A lone tryptophan sits in a helix at the binding site on ZraR, a transcriptional regulatory protein of the Burkholderia cepacia complex and the target of this antibody Fv. Every structure and outcome here is predicted, and none is measured.

Target, possibly one domain of the protein: MRSLGGEAREFASGPAFLASDVVSRTGCLICDLQMPEMDGLEVLAEMEARSLHIPTLLVTAFVSARASERVRASTALCLLEKPIDAQELEGWLARALGYG

Starting Fv: VH: QVQLVQSGAEVKKPGASVKVSCKASGYTFTHYFIVWVRQAPGQGLEWMGDLRPRNGAAFYSENFKGRVTMTRDTSTSTVYMELSSLRSEDTAVYYCARSDRIGQAFDHWGQGTLVTVSS VL: DIQMTQSPSSLSASVGDRVTITCQASQDISSSLSWYQQKPGKAPKLLIYYADRLEDGVPSRFSGSGSGQDYTLTISSLQPEDFATYYCLQSYGYLATFGQGTKLEIK

The two are predicted to dock like this:
């Protein structure tokens, strides 16, 4: 899980990110869909509950139909399968951060 | 009942600009992208770009970068596409569509706006 | 950009035939592919999303399959109303890309 804004920060879990002091200044979140205890969609749901509208790129080792439908119902910008093509990641980061 | 209603047909001369509107209703406007797709007579579909209504951020196909601008008015739930420096090959039907974020499936489409560029 | 190669560009078939149309992506798109039907003078209509999910209200004779770079739209028993042009769209990349289209004509 990686938070991007004025600086890059890494977090071992959703709860660690949500409790951190960088939440309010995060410009883009890169988050694994599948994580122990709190998955990427639960992080998105918690951010929405707090009225935090952080552009989020979800990533996964394996795309499934179930995961794709859950992500479609969420506010995530995309779901990318690892390993991620560098050009596609750079393009999605530009979209998330608002650099046309 | 999701609906996207576009402005009417336009006839333009080369070098002019055109601005097409797309008014959305029946859903939460800020939760979905609006995409623009065009189709020249007898040709396939061409993705032009999209706009995120929540913040107005737009991304354009390289084929249109520099000539296209997409904007929105959240108070009227309307998206605009403006294409400048028109050429005869810009004659096409222009569609707006609602895009799901993931999969970016275009599940609801406007009726299309014919833009004719002729001298 | 991710290129989509759709084939065939056109085909003719009879009512009742099984029809297949393919799209090949220039890279793995992780099933982030949708299929659209367009009849003359009308806007495209979503048929299939996530490679194999049938959109609500679409007849069950339409199905999608594939993964990775290779995807297929199948019409199991062609009907007269299926005369149309069909497009695939990839949406894995930050810039979406349509296939070139397949014109399906009924004999």
């Amino acid at each position: 899980m990686r938070s991007l804004g004025g600086e890059a920060r890494e977090f071992a879990s959703g709860p660690a990110f949500l409790a951190s002091d960088v939440v309010s200044r995060t410009g883009c979140l890169i988050c694994d869909l599948q994580m122990p205890e709190m998955d990427g969609l639960e992080v998105l749901a918690e951010m929405e509950a707090r009225s935090l509208h952080i552009p989020t790129l979800l990533v996964t080792a394996f795309v499934s139909a179930r995961a794709s439908e859950r992500v479609r119902a969420s506010t995530a910008l995309c779901l990318l399968e690892k390993p991620i093509d560098a050009q596609e990641l750079e393009g999605w980061l530009a979209r998330a951060l608002g650099y046309g | 009942q999701v609906q996207l209603v576009q402005s009417g047909a336009e006839v333009k001369k080369p070098g002019a600009s055109v601005k097409v509107s797309c008014k959305a209703s029946g859903y939460t406007f800020t939760h979905y992208f609006i995409v623009w797709v065009r189709q020249a007579p007898g040709q396939g579909l061409e993705w032009m770009g999209d706009l995120r209504p929540r913040n107005g951020a737009a991304f354009y196909s390289e084929n249109f970068k520099g000539r296209v601008t997409m904007t929105r008015d959240t108070s009227t739930s309307t998206v605009y596409m403006e294409l400048s420096s028109l050429r005869s090959e810009d004659t096409a039907v222009y569609y707006c569509a609602r895009s799901d974020r993931i999969g970016q499936a275009f599940d609801h489409w406007g009726q299309g706006t014919l833009v004719t560029v002729s001298s | 950009d991710i290129q989509m190669t759709q084939s065939p560009s056109s085909l003719s078939a009879s009512v009742g035939d099984r029809v297949t149309i393919t799209c090949q992506a220039s890279q793995d798109i992780s099933s982030s592919l949708s299929w659209y039907q367009q009849k003359p003078g009308k806007a495209p209509k979503l048929l299939i999303y996530y490679a194999d999910r049938l959109e609500d209200g679409v007849p069950s004779r339409f199905s999608g399959s594939g993964s990775g770079q290779d995807y297929t739209l199948t019409i199991s028993s062609l009907q007269p109303e299926d005369f149309a042009t069909y497009y695939c769209l990839q949406s894995y990349g930050y810039l979406a890309t349509f296939g070139q289209g397949t014109k399906l004509e009924i004999k």

Numbering is sequential along each chain. Antibody residues are marked VH or VL, and unmarked residues are the target's. Each design is compared with the parent, the best sequence so far.

Q: Is changing VL arginine 53 to leucine and VL tyrosine 92 to histidine expected to enhance or reduce affinity?

A: It is expected to enhance it, and both replacements are kept. In CDR-L2, VL Leu53 trades a salt bridge with Glu69 for packing against Ser64 and Ala65. In CDR-L3, VL Tyr92 touches Leu80 and makes a backbone hydrogen bond to Trp92, whereas histidine lies against Asp85 and Glu88, plausible partners for its polar ring. The pose also shifts, and neither replacement can be credited alone.

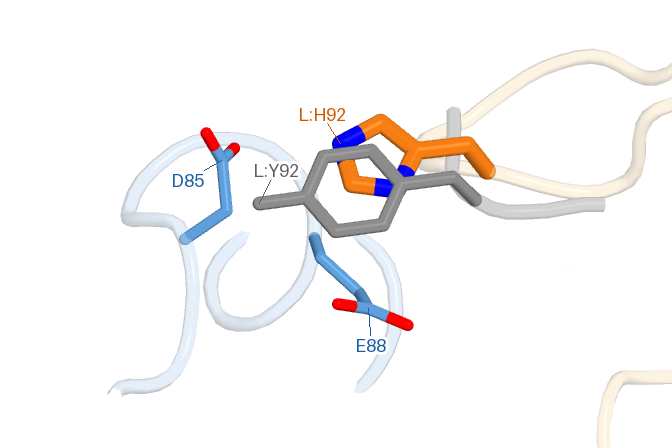
VL tyrosine 92 (gray, overlaid on the new pose) to histidine (orange), with target Asp85 and Glu88 (blue). Dashes in these pictures mark polar contacts in a single prediction; the text goes by what most predictions agree on, which may be fewer bonds.

Q: Is the VH alanine 57 to leucine variant a weaker or stronger partner for the target?

A: Much weaker, by prediction, so the parent stands. VH Ala57 in CDR-H2 rests against Gly98. The variant cannot be placed reliably, so it is only an inference that leucine is too bulky for this close approach.

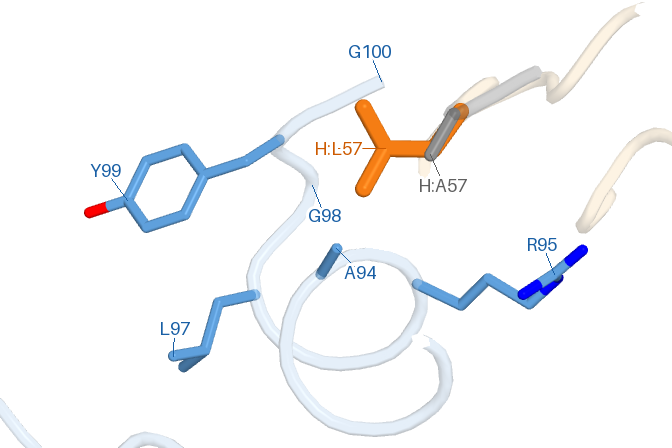
VH alanine 57 to leucine, overlaid on the parent's pose, near target Leu97, Gly98 and Tyr99.

Q: With VH isoleucine 102 to leucine and VH glutamine 104 to valine, is the design expected to keep, gain or lose binding?

A: It is expected to lose a great deal, and both are dropped. In the parent's CDR-H3, VH Ile102 fits against Ser68, Val71 and Leu79, and VH Gln104 against Trp92. Altered branching may spoil either fit, but no dependable pose emerges to show how.

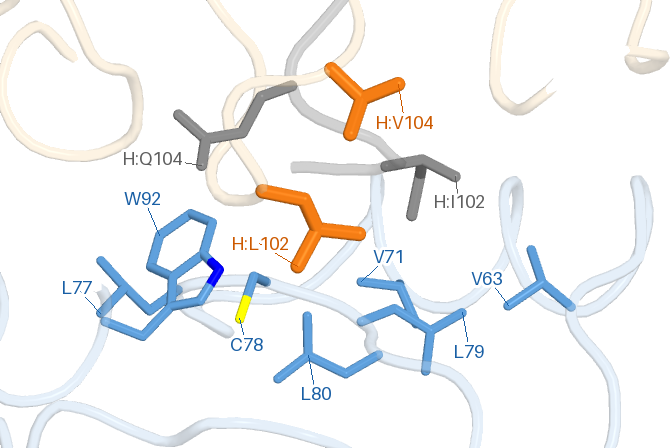
VH isoleucine 102 to leucine and VH glutamine 104 to valine, overlaid on the parent's pose, near target Val71, Leu79 and Trp92.

Q: Does binding get worse or better with VH arginine 101 to glutamine?

A: Predicted binding gets better, and the replacement is kept. This CDR-H3 arginine hydrogen-bonds to the backbone of Arg72, Ser74 and Ala76. Of these, glutamine retains only Ser74, but it preserves the Leu77 contact and the main-chain pairing with Leu79, and adds packing against Cys78. A shorter, neutral side chain may sit more easily along this strand.

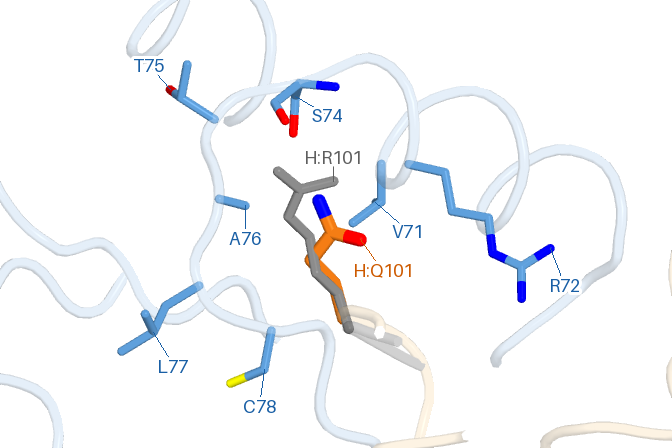
VH arginine 101 to glutamine, with target Arg72, Ser74, Ala76, Leu77 and Cys78.

Q: Is VL tyrosine 50 to aspartate expected to enhance or reduce affinity?

A: It is expected to reduce it sharply, so tyrosine stays. From CDR-L2, the ring covers Val63 and hydrogen-bonds to Glu81. The variant's pose is uncertain, but aspartate would presumably sacrifice that packing and bring negative charge toward the glutamate.

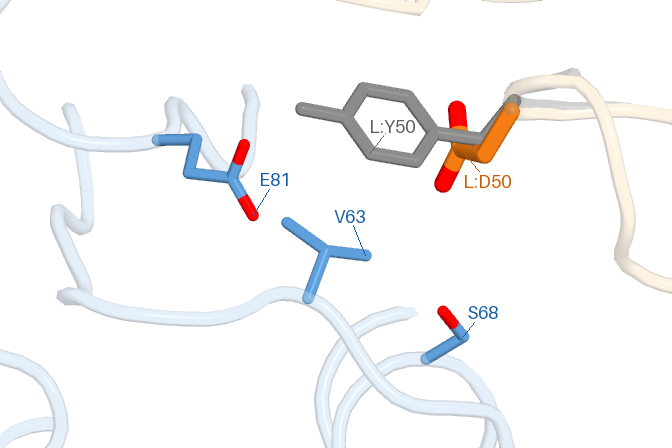
VL tyrosine 50 to aspartate, overlaid on the parent's pose, with target Val63, Ser68 and Glu81.

Q: Does VH phenylalanine 33 to leucine make a weaker or stronger partner?

A: A far weaker one, as modelled, and it is set aside. VH Phe33 in CDR-H1 lies against Trp92 and Arg95, while leucine finds no lasting contact. The pose shifts, and CDR-H2 loses hydrogen bonds to the backbone of Arg95 and Ala96. The broad ring seems to help seat the antibody on this helix.

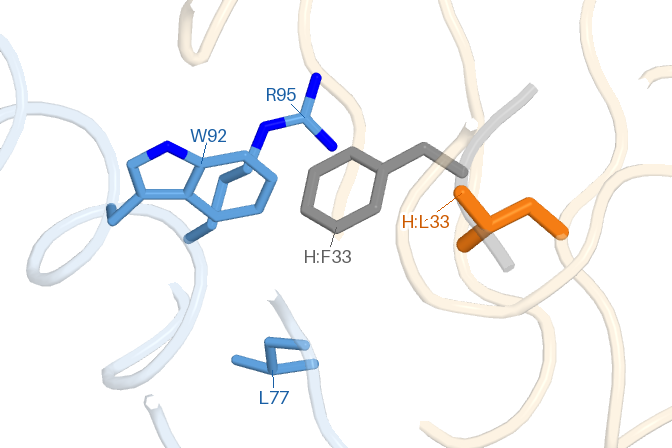
VH phenylalanine 33 to leucine, with target Leu77, Trp92 and Arg95.

Q: Is binding kept, gained or lost when VH phenylalanine 33 to leucine accompanies VH phenylalanine 59 to valine?

A: A large loss is predicted, and the parent stands. The design additionally removes a CDR-H2 ring that contacts Ala94, Arg95 and Gly100, and it has no trustworthy pose. Since VH Leu33 is already damaging alone, the valine's own cost is unknown.

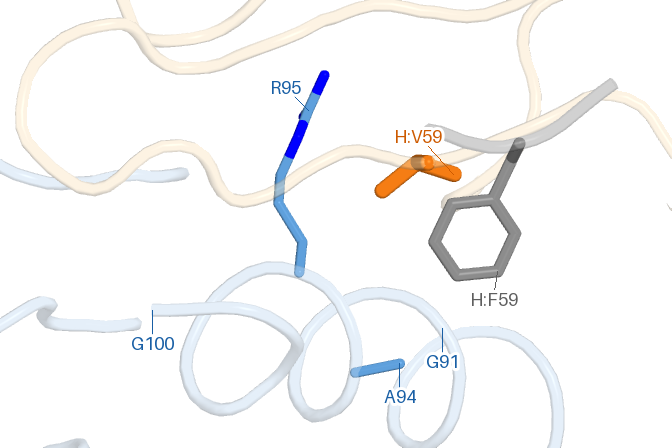
VH phenylalanine 59 to valine, with target Gly91, Ala94, Arg95 and Gly100.

Q: Can you tell me whether binding gets worse or better with VH asparagine 55 to glutamine?

A: Worse, by prediction, so asparagine remains. VH Asn55 in CDR-H2 hydrogen-bonds to the backbone of Arg95 and Ala96, near the helix end. Glutamine holds no consistent contact, probably because its extra methylene carries the amide out of position.

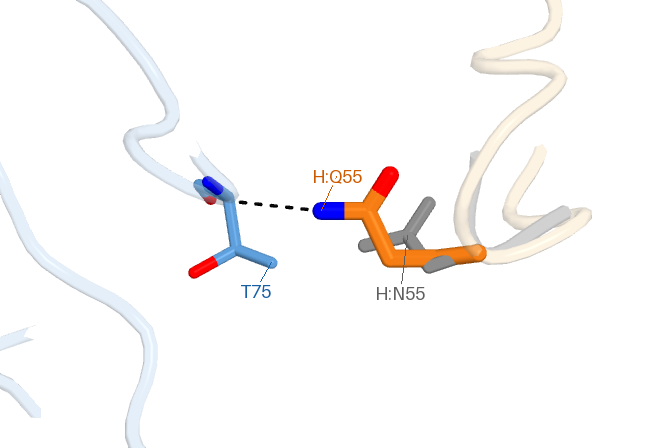
VH asparagine 55 to glutamine, with the parent overlaid on the new pose and target Thr75 drawn.

Q: Is VH arginine 52 to valine expected to be affinity-enhancing or affinity-reducing?

A: It is expected to be enhancing, and this design becomes the parent. The CDR-H2 arginine touches Leu77 and hydrogen-bonds to the Ala96 backbone. Valine instead lies against Arg95, which VL Tyr94 now also packs against. Removing a positive charge near Arg95 may outweigh the lost bond.

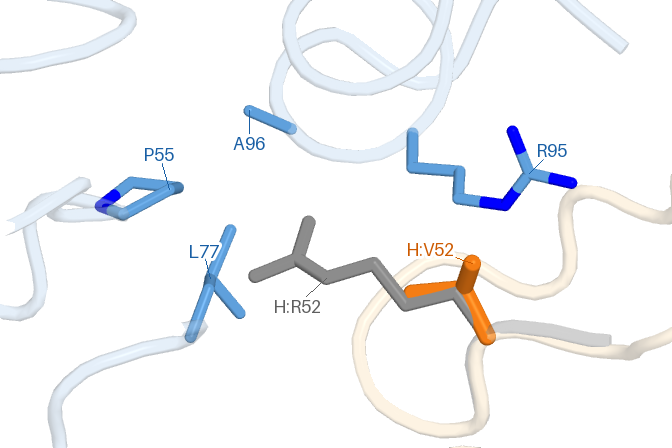
VH arginine 52 to valine, with target Pro55, Leu77, Arg95 and Ala96.

Q: Is the design with VH aspartate 100 to tyrosine and VH isoleucine 102 to arginine a weaker or stronger partner?

A: Much weaker, as computed, and neither is kept. In CDR-H3, VH Tyr100 exchanges a salt bridge with Arg72 for a hydrogen bond. VH Arg102 only grazes the target where isoleucine fits against Val71 and Leu79, a nonpolar patch unlikely to welcome charge. VH Gln101 also loses its main-chain pairing with Leu79. Either replacement could be responsible.

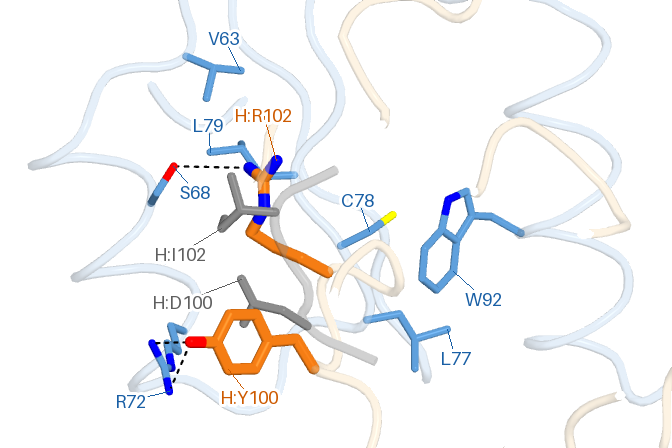
VH isoleucine 102 to arginine and VH aspartate 100 to tyrosine, with target Ser68, Arg72, Leu79 and Trp92.

Q: Is binding kept, gained or lost with VH valine 52 to alanine and VH aspartate 100 to tyrosine?

A: A heavy loss is expected, so the parent stays. VH Ala52 scarcely reaches Arg95, and VH Tyr100 touches Arg72 without pairing its charge. The main-chain bond to Leu79 disappears again. Its loss in both VH Tyr100 designs casts suspicion on the tyrosine, though neither design isolates it.

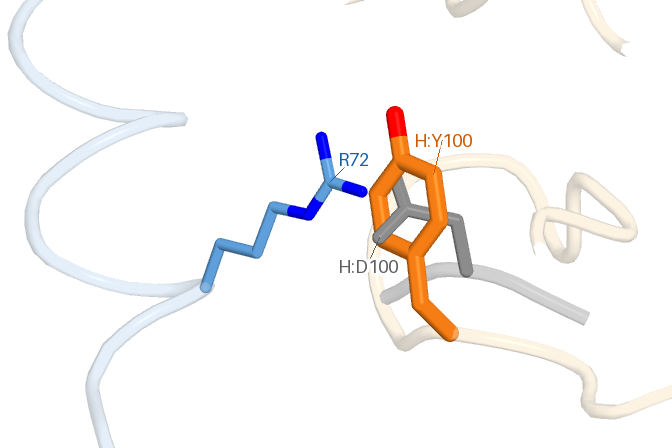
VH aspartate 100 to tyrosine, with target Arg72.

Q: Does binding get worse or better with VH valine 52 to tryptophan and VH arginine 54 to asparagine?

A: Most likely neither: predicted binding is about the same, and the parent is retained. VH Trp52 reaches Pro55, Leu77 and Ala96 instead of Arg95. Nearby in CDR-H2, VH Asn54 gives up the arginine's faint contacts with His53 and Thr75. There appears to be room for a large ring, but the pair brings no net benefit.

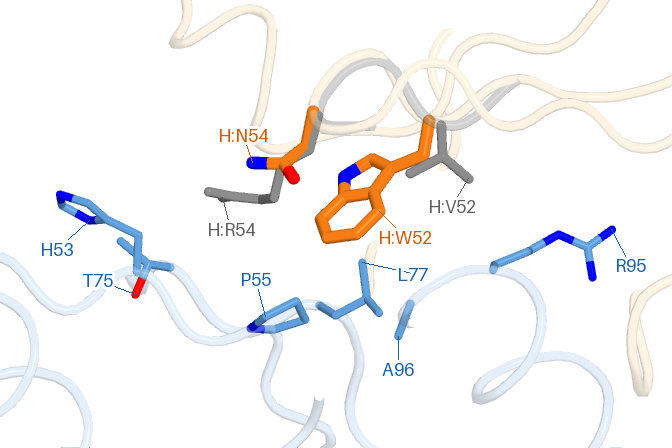
VH valine 52 to tryptophan and VH arginine 54 to asparagine, with target His53, Pro55, Thr75, Leu77, Arg95 and Ala96.

Q: Are VH glutamine 104 to phenylalanine and VL tyrosine 94 to threonine together expected to enhance or reduce affinity?

A: They are expected to enhance it, and both carry forward. VH Phe104 keeps the Trp92 contact, now with an aromatic ring. In CDR-L3, VL Thr94 preserves the tyrosine's contacts with Gly91 and Arg95, adding packing against Trp92 and further hydrogen bonding to Arg95. Elsewhere, VH Asp107 gains a salt bridge with Arg72. A closer fit around the tryptophan may explain the gain, with each replacement's share unknown.

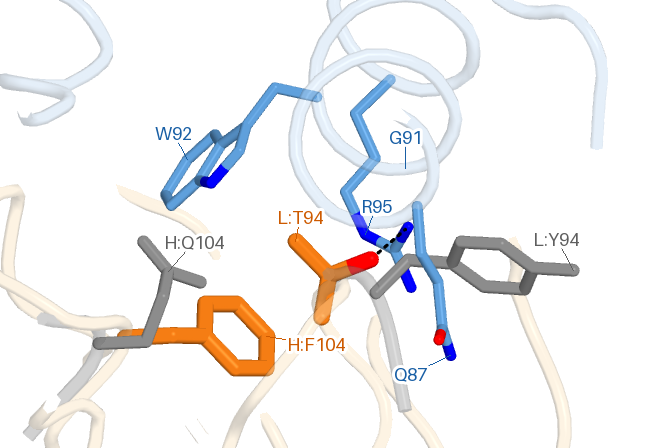
VL tyrosine 94 to threonine and VH glutamine 104 to phenylalanine, with target Gly91, Trp92 and Arg95.

Q: Do VH aspartate 50 to tyrosine and VH aspartate 107 to serine make a weaker or stronger partner?

A: A far weaker one is predicted, and both aspartates stay. VH Asp50 in CDR-H2 forms a salt bridge with Arg95, as VH Asp107 in CDR-H3 does with Arg72. Tyrosine still touches and hydrogen-bonds to Arg95, while serine makes no stable contact. Neutral groups seem poor substitutes for these charge pairs, at least when both go together.

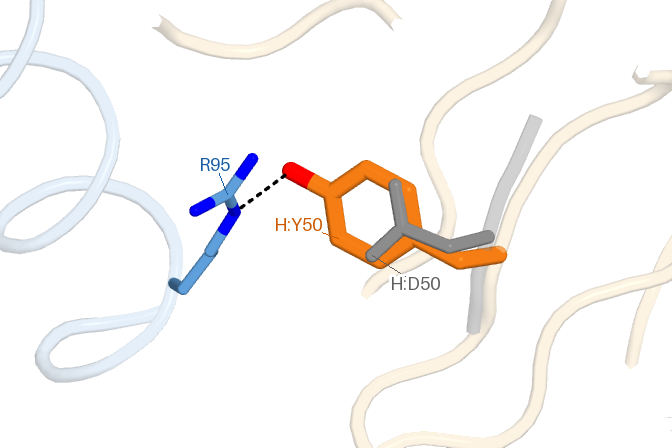
VH aspartate 50 to tyrosine, with target Arg95.

Q: With VH histidine 31 to tyrosine and VL tyrosine 49 to lysine, is the design expected to keep, gain or lose binding?

A: It is expected to lose binding and is not kept. In CDR-H1, either ring at VH position 31 touches Thr75. The framework residue VL Tyr49 lies against Ser68 and Arg72 and hydrogen-bonds to the latter, whereas lysine bonds to Ser68 and puts positive charge beside Arg72. Repulsion is a plausible cause, though the lysine is not tested alone.

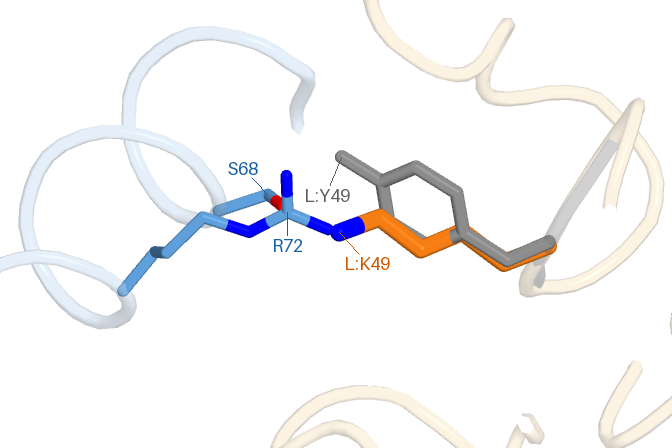
VL tyrosine 49 to lysine, with target Ser68 and Arg72.

The best design overall carries VH Val52, VH Gln101, VH Phe104, VL Leu53, VL His92 and VL Thr94. It is predicted to bind far better than the starting Fv, with a confidently modelled interface.

Final Fv: VH: QVQLVQSGAEVKKPGASVKVSCKASGYTFTHYFIVWVRQAPGQGLEWMGDLVPRNGAAFYSENFKGRVTMTRDTSTSTVYMELSSLRSEDTAVYYCARSDQIGFAFDHWGQGTLVTVSS VL: DIQMTQSPSSLSASVGDRVTITCQASQDISSSLSWYQQKPGKAPKLLIYYADLLEDGVPSRFSGSGSGQDYTLTISSLQPEDFATYYCLQSHGTLATFGQGTKLEIK

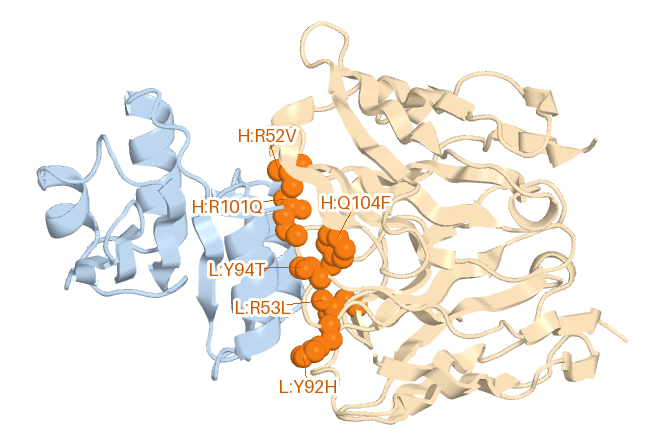
The whole final complex, with the target pale blue, the antibody pale orange and side chains that differ from the start as orange spheres.

The predictions favor a binder that meets the target's arginines with acids: VH Asp50 for Arg95, and VH Asp100, VH Asp107 and VL Glu55 for Arg72. Along the Trp92 helix, they favor aromatic rings at VH positions 33, 59 and 104, with an uncharged residue at VH position 52. The Val71 and Leu79 patch suits nonpolar VH Ile102, while VL Tyr49 and VL Tyr50 combine packing with hydrogen bonds to Arg72 and Glu81, respectively. Neutral polar residues engage the target's backbone through VH Asn55, VH Gln101 and VL Thr94, and VL His92 meets Asp85 and Glu88.

Several of these preferences rest only on paired replacements or modelled contacts. With that caution, the predictions favor avoiding like charges near Arg72, Arg95 or Glu81, extra bulk at VH position 57, extra length at VH position 55, loss of the VH Phe33 ring, and changes that break the main-chain pairing with Leu79.